**Nanobody edits against a bacterial HicB-family antitoxin**

Target, the antitoxin component (HicB family) of a bacterial toxin-antitoxin system, possibly one domain of it: MKKMLKIPLLLEPQVEGGWTITSPLIPELITEIDKIEELNTCVNDAVLAVFELYADSGKQLPATIRTENTGSPVLFDSLIMAEV

Starting binder, a nanobody, with residues in both chains numbered sequentially: QVQLVESGGGLVQAGGSLRLSCAASGRTISDLNMGWFRQAPGKEREIVGAISWDGDETYYADSVRGRVTISRDYAQNTVYLQMNSLKPEDTAVYYCAATLQKQLPRRTLERVYYYWGQGTQVTVSS

The predicted pose of the binder on its target:
């Protein structure tokens, strides 16, 4: 059964611009972006690589990662860069 | 399951050349960003160079730039490190490493290389 995972992310600004992205719940998850619009692409890439690592080593995802069934409402906070 | 086995290490005189091999199994090297790292006695492990999954991008550390070349053989599923003009300070255990992550962080590059070989010793005598 396919499930939606809610993975907490930490976005740390870099001095030269952009962000370093990690997860407090998944130590192996690390990537970086130059623009906020790249967040989903870069995080998906990093998450898939970590999932393959976990599958290869028999490691389980942390039990504290929240899951949602597809088809249920999910509250989601989005990040955008906009001129206001 | 990705596995990496290094070979080709040994003793070589300063000024000489050596070619290291990293045979991969479990995944084709076209799915992997791969790198070479080394660790000298009493020192921290450091990157030597890296090659992207599609072969289009290579990186070499300043300490070896101009003296090493990374190449790939897709038929043998193997990555090579050609080292020329070797110096005694190149003496180290050399490790092959790989990751399935395509978008690599620049600041913490080593942290995303999840698969590592056992290492091969390179000794450069003066």
């Amino acid at each position: 059964m396919k499930k939606m995972l809610k993975i907490p992310l930490l976005l740390e600004p870099q001095v030269e611009g952009g962000w370093t992205i990690t997860s407090p719940l998944i130590p192996e998850l690390i990537t970086e972006i130059d623009k906020i619009e790249e967040l989903n692409t870069c995080v998906n890439d990093a998450v898939l690589a970590v999932f393959e690592l976990y599958a290869d080593s028999g490691k389980q995802l942390p039990a504290t990662i929240r899951t949602e069934n597809t088809g249920s409402p999910v509250l989601f906070d989005s990040l955008i860069m906009a001129e206001v | 399951q990705v596995q990496l086995v290094e070979s080709g290490g040994g003793l070589v005189q300063a000024g000489g050349s050596l070619r290291l091999s990293c045979a991969a199994s479990g995944r084709t090297i076209s799915d992997l960003n791969m790198g070479w790292f080394r660790q000298a006695p009493g020192k921290e492990r450091e990157i030597v160079g890296a090659i992207s999954w599609d072969g289009d991008e290579t990186y070499y550390a300043d300490s070896v730039r101009g003296r090493v070349t990374i190449s790939r053989d897709y038929a043998q599923n193997t990555v090579y490190l050609q080292m020329n003009s070797l110096k005694p300070e190149d003496t180290a255990v050399y490790y092959c490493a790989a990751t399935l992550q395509k978008q690599l962080p620049r600041r913490t590059l080593e942290r995303v290389y999840y698969y590592w070989g056992q290492g091969t010793q390179v000794t450069v005598s003066s």

The structures and the binding effects described here are computed, not measured; they are plausible, but remain predictions.

1. What happens when the starting design, which is the first working design, takes three edits in its long CDR3 loop: proline 105 to glutamine, arginine 107 to alanine and valine 112 to phenylalanine? The candidate ranks far worse, so the working design stays as it is. Pro105 had rested against the target's Ile30, Thr31 and Glu32, while Gln105 makes only slight contact with Glu32, Asp34 and Glu38. Arg107 had formed a salt bridge with the target's Glu16, and Ala107 has no lasting contact. Phe112 still packs against Ile30, as Val112 did. A likely factor is charge: alanine has none to offer Glu16.

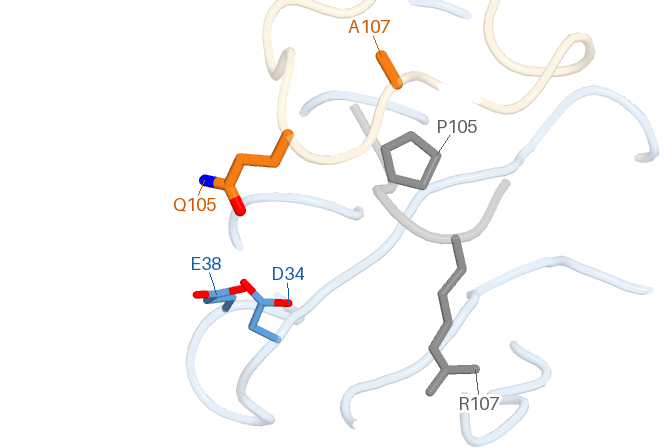
Close-up of proline 105 to glutamine and arginine 107 to alanine, with the old side chains gray, the new ones orange and the target's Asp34 and Glu38 blue; the old binder is laid onto the new pose. In every panel, a dashed line is a polar contact in that particular model; the text follows the consensus of the predictions, so the two can differ.

2. Could larger side chains serve at two CDR3 positions, with valine 112 to isoleucine and tyrosine 115 to tryptophan? This candidate scores below the working design, which is kept. Ile112 holds the same contact with the target's Ile30. Trp115 still packs on Leu53 and Asp56, but Tyr115's hydrogen bond to Asp56 is gone. Gln1, in the framework, also stops packing on Asp56. Losing a polar partner for an acidic residue may explain part of the drop, though the edits were tried together.

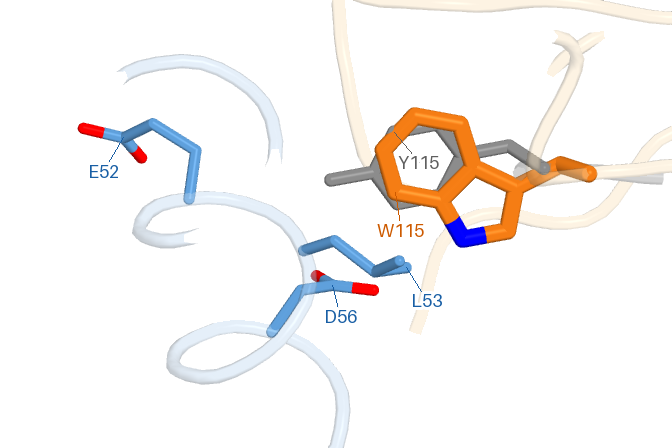
Close-up of tyrosine 115 to tryptophan, with the target's Glu52, Leu53 and Asp56.

3. What if two more CDR3 residues change, lysine 102 to serine and tyrosine 114 to glutamate? Together they are predicted to diminish binding by a large margin, and the working design stands. Ser102 keeps the backbone hydrogen bond to the target's Asp45 and adds one from its side chain. Tyr114 had packed on Glu28, Val50 and Leu53 and hydrogen-bonded to the backbone of Glu28; Glu114 has little more than a light touch on Ala49. A negative charge probably fits poorly beside Glu28 and the greasy Val50 and Leu53.

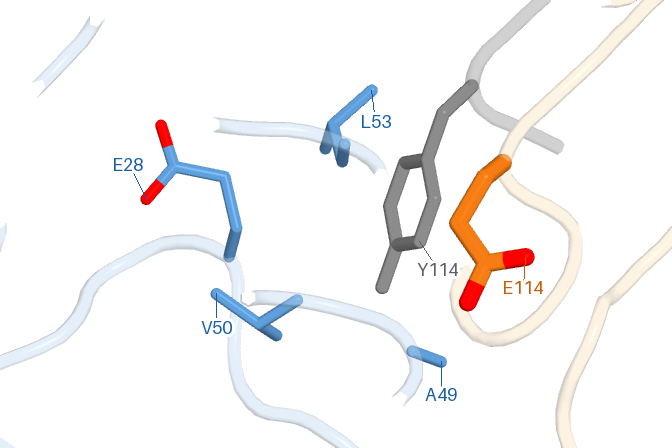
Close-up of tyrosine 114 to glutamate, with the target's Glu28, Ala49, Val50 and Leu53.

4. How does the loop respond to leucine 100 to tryptophan, arginine 107 to tyrosine and tyrosine 115 to asparagine? The candidate ranks worse, and nothing is carried forward. Leu100 had packed on the target's Ala49 and Glu52; Trp100 covers those and also Leu53 and Asp56. Tyr107, however, has no steady contact in place of the salt bridge to Glu16, and Asn115 only grazes Leu53 and Asp56. The wider reach at 100 apparently does not make up for what is lost at the other two positions.

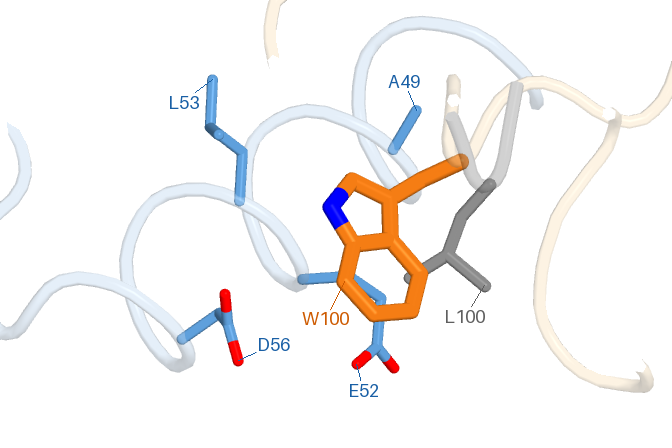
Close-up of leucine 100 to tryptophan, with the target's Ala49, Glu52, Leu53 and Asp56.

5. What follows from arginine 27 to threonine in CDR1, combined with glutamine 101 to leucine and tyrosine 114 to tryptophan in CDR3? Predicted binding falls far below that of the working design, which remains. Arg27's salt bridge with the target's Glu52 disappears, and Thr27 finds no steady partner. Leu101 packs on Thr31 and Ala46 but gives up Gln101's hydrogen bond to the backbone of Ile30. Trp114 packs on Ala49, Val50 and Leu53, yet loses Glu28. Threonine's lack of charge beside an acidic residue is one plausible cause among these changes.

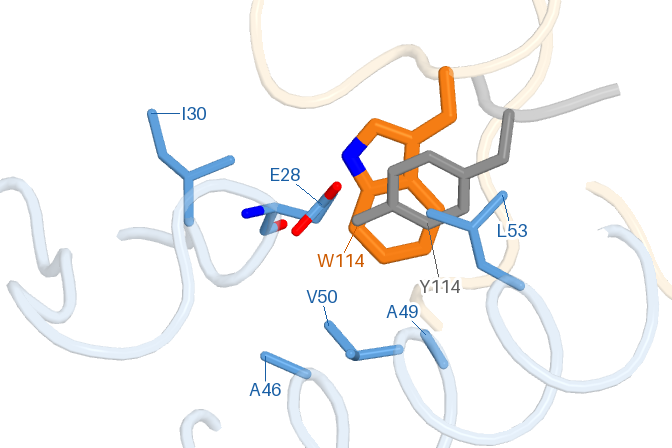
Close-up of tyrosine 114 to tryptophan, with the target's Glu28, Ile30, Ala46, Ala49, Val50 and Leu53.

6. Does the same arginine 27 to threonine edit fare differently when paired with glutamine 101 to asparagine? No: this candidate also ranks far worse, and the working design is unchanged. Asn101 retains the hydrogen bond to the backbone of the target's Ile30 but no longer packs on Ala46, perhaps because its side chain is shorter. The salt bridge from position 27 to Glu52 is again missing. Both candidates with Thr27 fall steeply, but each also alters position 101, so neither edit can be blamed alone.

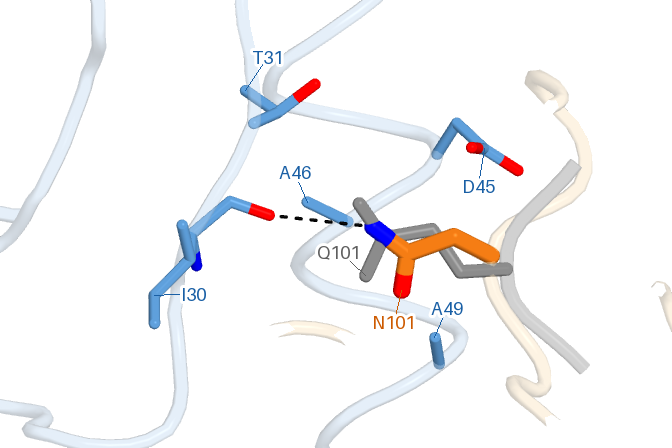
Close-up of glutamine 101 to asparagine, with the target's Ile30, Thr31, Asp45, Ala46 and Ala49.

7. What do glutamine 103 to arginine and tyrosine 115 to leucine, both in CDR3, do to the interface? They are predicted to diminish binding strongly, so the working design keeps its glutamine and tyrosine. Gln103 had made backbone hydrogen bonds to the target's Thr31 and Asp45 while packing on Cys42 and Asp45. Arg103 keeps the Asp45 bond and the Cys42 packing only. Leu115 packs on Leu53 but cannot hydrogen-bond to Asp56, having no polar group. Arg27 gains a salt bridge with Asp56, while Gln1 loses its contacts there.

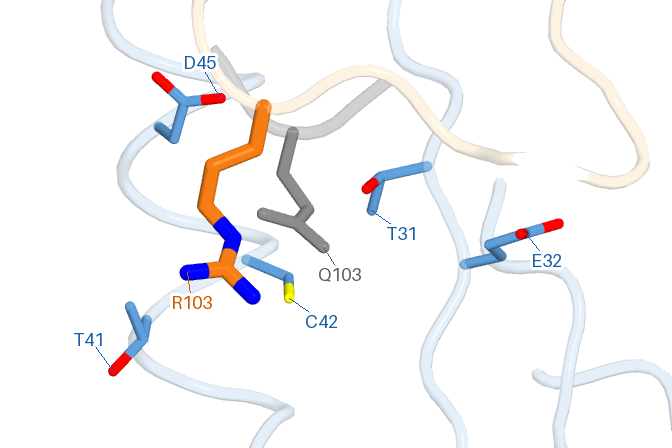
Close-up of glutamine 103 to arginine, with the target's Thr31, Glu32, Thr41, Cys42 and Asp45.

8. And if position 103 becomes valine instead, again with tyrosine 115 to leucine? The candidate still scores below the working design, which is retained, but the drop is smaller than with arginine. Val103 keeps its backbone hydrogen bond to the target's Asp45 and packs there, losing Thr31 and Cys42. Leu115 now barely meets Leu53. Since Leu115 is common to both candidates, the comparison suggests that arginine suits position 103 less than valine does, possibly because of its bulk.

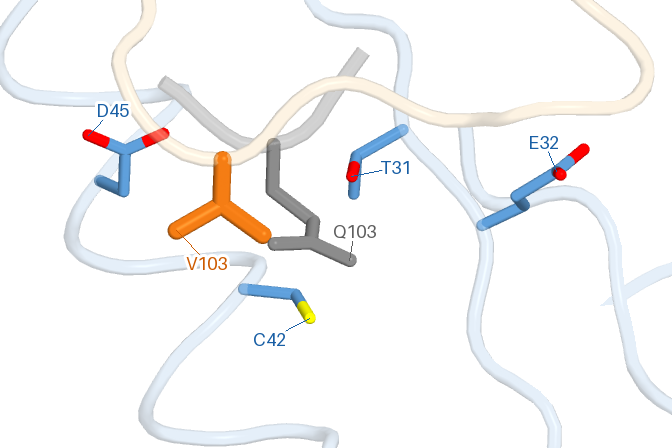
Close-up of glutamine 103 to valine, with the target's Thr31, Glu32, Cys42 and Asp45.

9. Would glutamine 103 to asparagine, proline 105 to leucine and tyrosine 115 to glutamine work as a set? The set ranks far worse than the working design, which carries on. Asn103 holds on to the target's Asp45 through both backbone and side chain, but loses Thr31 and Cys42. Leu105 has only a faint contact with Glu32, and Gln115 has no steady contact at all. The whole binder also shifts in its predicted pose, so these losses cannot be pinned to single edits. The missing aromatic ring at 115 may contribute.

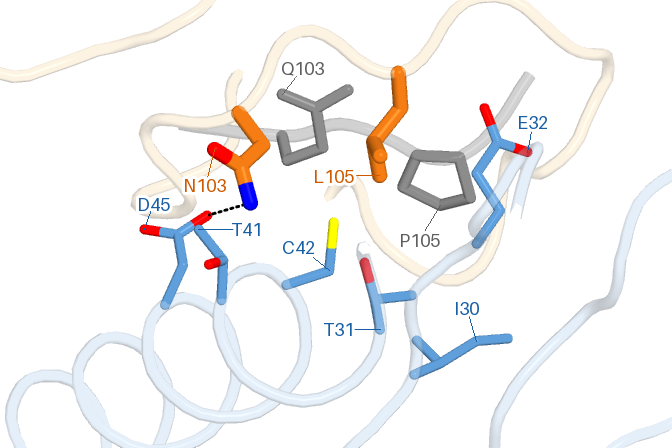
Close-up of glutamine 103 to asparagine and proline 105 to leucine, with the target's Ile30, Thr31, Glu32, Thr41, Cys42 and Asp45.

10. What is the effect of two phenylalanines in CDR3, leucine 104 to phenylalanine and tyrosine 114 to phenylalanine? This candidate is predicted to boost binding, and becomes the working design with both edits. Leu104 had hardly met the target, and Phe104 has no steady contact. Phe114 still packs on Glu28 and Leu53, though it gives up the hydrogen bond to the backbone of Glu28 and the packing on Val50. Nearby, Gln103's side chain now hydrogen-bonds to Thr31 and to the backbone of Glu32, and Arg107's to the backbone of Gly17. Keeping an aromatic ring at 114 probably helps, but the contacts don't show which edit matters more.

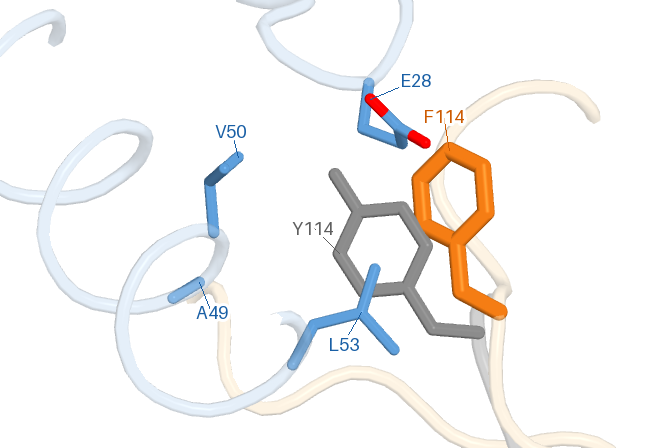
Close-up of tyrosine 114 to phenylalanine, with the target's Glu28, Ala49, Val50 and Leu53.

11. Can the end of CDR3 take arginine 111 to leucine, phenylalanine 114 to asparagine and tyrosine 115 to isoleucine? The candidate falls far below the working design, which is kept. Leu111 packs on the target's Ile30 just as Arg111 did. Asn114 keeps Leu53 but loses Glu28, and Ile115 keeps Leu53 but loses both the packing and the hydrogen bond to Asp56. Two aromatic rings vanish at once, a plausible reason for the size of the drop.

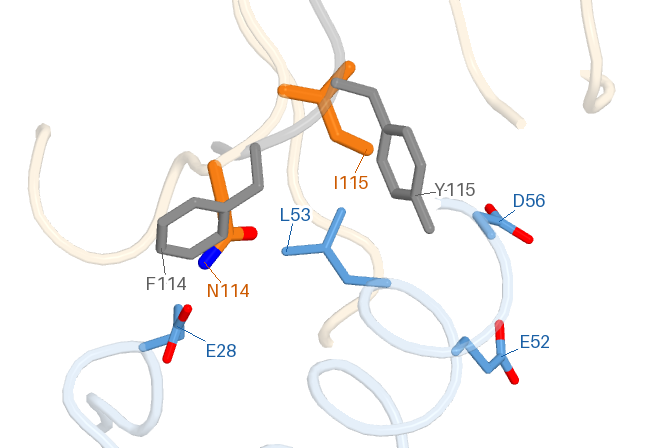
Close-up of tyrosine 115 to isoleucine and phenylalanine 114 to asparagine, with the target's Glu28, Glu52, Leu53 and Asp56.

12. What about lysine 102 to phenylalanine with proline 105 to isoleucine? Predicted binding is far weaker, and the working design does not change. The contacts of the edited residues do not explain this: Phe102 keeps the backbone hydrogen bond to the target's Asp45, and Ile105 packs on Thr31 as well as Glu32, where Pro105 had only Glu32. Elsewhere, Thr108 loses its backbone hydrogen bond to Glu32. One possibility is that lysine's positive charge is useful near the acidic Asp45.

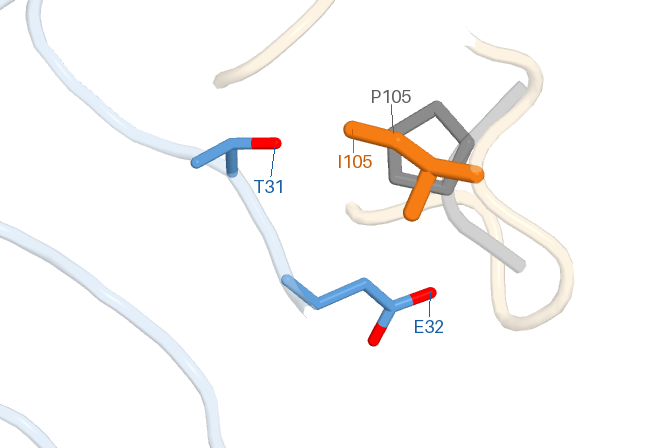
Close-up of proline 105 to isoleucine, with the target's Thr31 and Glu32.

13. How do lysine 102 to tyrosine, threonine 108 to valine and tyrosine 115 to valine perform together? They rank far worse, leaving the working design in place. Tyr102 preserves the backbone hydrogen bond to the target's Asp45. Thr108 had packed on Ile30 and made a backbone hydrogen bond to Glu32, and Val108 has no steady contact. Val115 likewise loses everything Tyr115 held at Leu53 and Asp56, probably in part because it is too small to fill the same space.

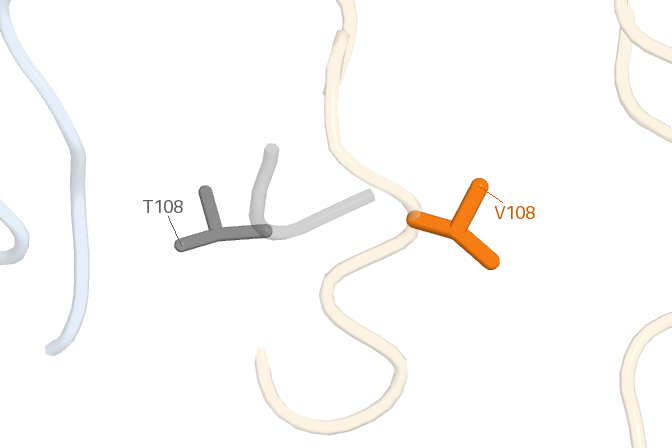
Close-up of threonine 108 to valine, with the old binder laid onto the new pose and no target residue close enough to be drawn.

14. What if glutamine 103 becomes phenylalanine, proline 105 serine and phenylalanine 114 histidine? The outcome is a large predicted loss of binding, and the working design persists. Phe103 packs on the target's Glu32 and keeps the backbone bond to Asp45, but its side chain cannot form hydrogen bonds, so those to Thr31 and the Glu32 backbone go. Ser105 gains a hydrogen bond to Glu32, and His114 one to the backbone of Glu28 while still packing on Leu53. Arg107 also loses its salt bridge with Asp34.

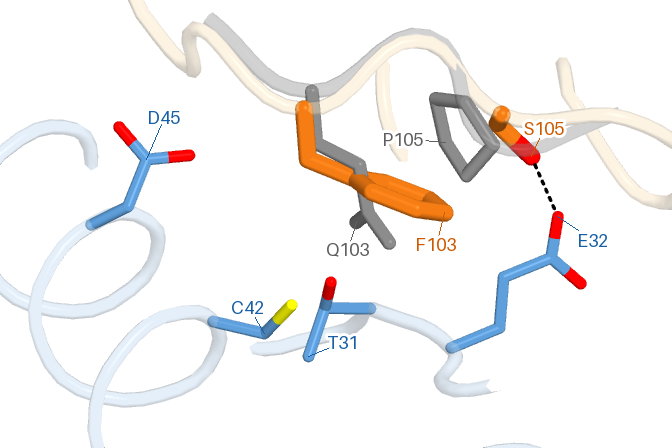
Close-up of glutamine 103 to phenylalanine and proline 105 to serine, with the target's Thr31, Glu32, Cys42 and Asp45.

15. What do proline 105 to leucine, threonine 108 to asparagine and valine 112 to isoleucine bring? The candidate scores above the working design and replaces it, carrying all three edits forward. Leu105 packs on the target's Thr31 as well as Glu32. Asn108 keeps the packing on Ile30 and the backbone hydrogen bond to Glu32, and adds side-chain hydrogen bonds to Thr20 and Glu32. Ile112 packs on Ile30 as before. Asparagine's polar amide seems well suited to those two polar neighbors, though the gain belongs to the set. Leu105 and Ile112 had each appeared earlier in weaker company.

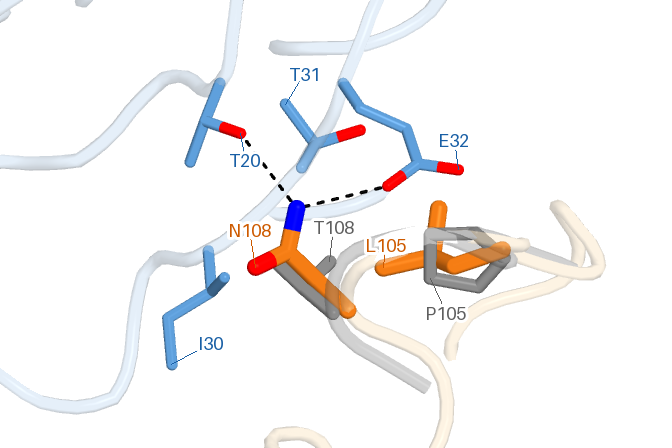
Close-up of threonine 108 to asparagine and proline 105 to leucine, with the target's Thr20, Ile30, Thr31 and Glu32.

16. Can the new working design accept leucine 100 to proline and arginine 106 to methionine? It ranks worse with them, so they are dropped. The edited residues keep their listed contacts: Pro100 packs on the target's Ala49 and Glu52, and Met106 retains the backbone hydrogen bond to Glu32. The losses lie elsewhere, with Ile112 leaving Ile30, Tyr115 no longer packing on Leu53, and Gln1 losing its backbone bond to Asp56. Proline's stiffness might disturb the loop, but the contacts do not settle it.

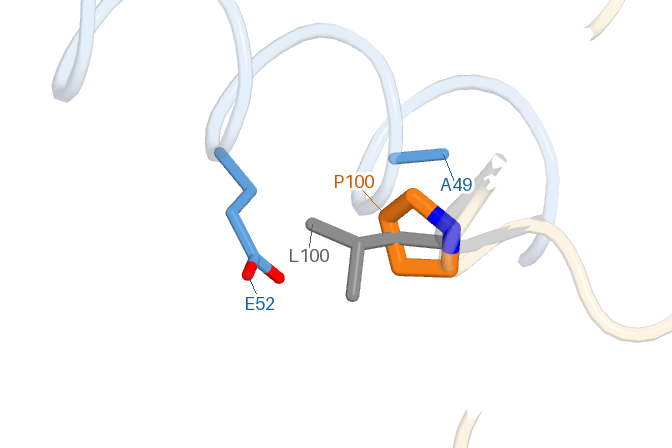
Close-up of leucine 100 to proline, with the target's Ala49 and Glu52.

17. Is there room for glutamine 101 to lysine alongside tyrosine 115 to tryptophan? The candidate scores far below the working design, which is retained. Gln101 had hydrogen-bonded to the backbone of the target's Ile30 and packed on Asp45 and Ala46, while Tyr115 had packed on Leu53 and Asp56 and hydrogen-bonded to Asp56. For the edited binder, the modelled placement is too uncertain for any new contacts to be read, so the cause stays open.

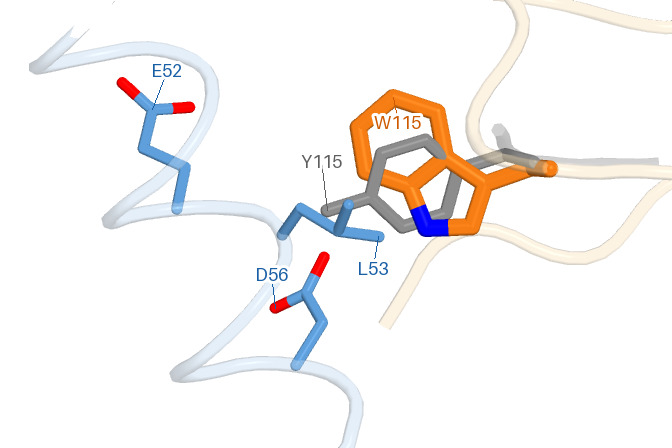
Close-up of tyrosine 115 to tryptophan, with the target's Glu52, Leu53 and Asp56.

18. What becomes of the interface with leucine 100 to glutamine, arginine 107 to lysine and isoleucine 112 to leucine? Binding is predicted to diminish greatly, and the working design is left as it was. Gln100 hydrogen-bonds to the target's Glu52 but leaves Ala49. Arg107 had packed on Gln14, bridged Glu16 and Asp34, and made a backbone hydrogen bond to Glu32; Lys107 keeps only Glu16. Leu112 scarcely reaches Ile30. Lysine has the right charge, but its smaller charged group may serve fewer partners than arginine's.

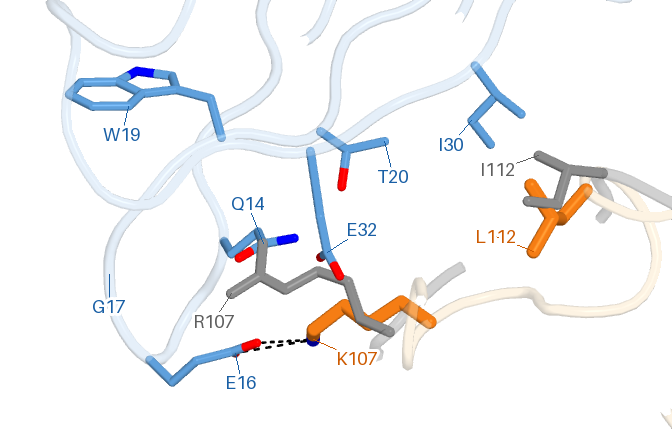
Close-up of arginine 107 to lysine and isoleucine 112 to leucine, with the target's Gln14, Glu16, Gly17, Trp19, Thr20, Ile30 and Glu32.

Which design comes out best? It is the working design set by the fifteenth candidate, predicted to bind far better than the start. It carries Phe104, Leu105, Asn108, Ile112 and Phe114.

Best design: QVQLVESGGGLVQAGGSLRLSCAASGRTISDLNMGWFRQAPGKEREIVGAISWDGDETYYADSVRGRVTISRDYAQNTVYLQMNSLKPEDTAVYYCAATLQKQFLRRNLERIYFYWGQGTQVTVSS

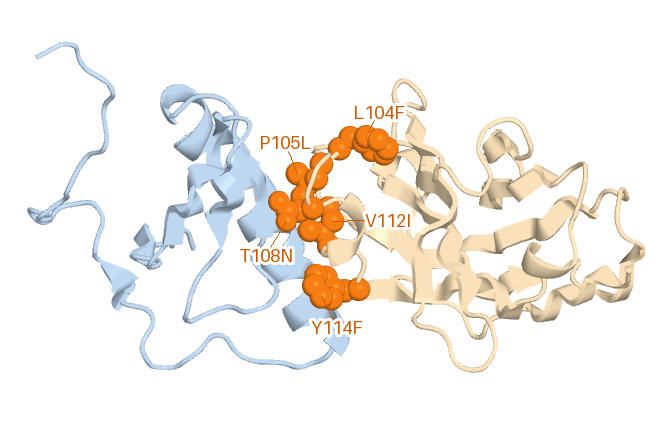
The whole final complex, with the target pale blue, the binder pale orange and the side chains that differ from the start as orange spheres.

So what does this target want from a binder? The predictions favor a CDR3 that carries most of the interface, helped by Arg27 and Gln1. Near the target's acidic residues, they favor arginine at 27, for Glu52, and at 107, for Glu16 and Asp34; every candidate that replaced either one fell. Lysine at 102 also looks worth keeping, although its visible contact is only through the backbone. Position 114 seems to want an aromatic ring against Glu28 and Leu53, with phenylalanine favored and glutamate, asparagine, histidine and tryptophan all found in losing sets. Tyrosine at 115 pairs a ring for Leu53 with a hydrogen bond to Asp56, and no substitute tried there appeared in a winning set. Glutamine suits 101 and 103, asparagine suits 108, and greasy side chains suit 100, 105 and 112, where isoleucine keeps its place on Ile30. What to avoid is stripping charge from 27 or 107, or trading Tyr115 for a purely greasy side chain. Because the edits were always tried in groups, each of these lessons is a lean, not a proof.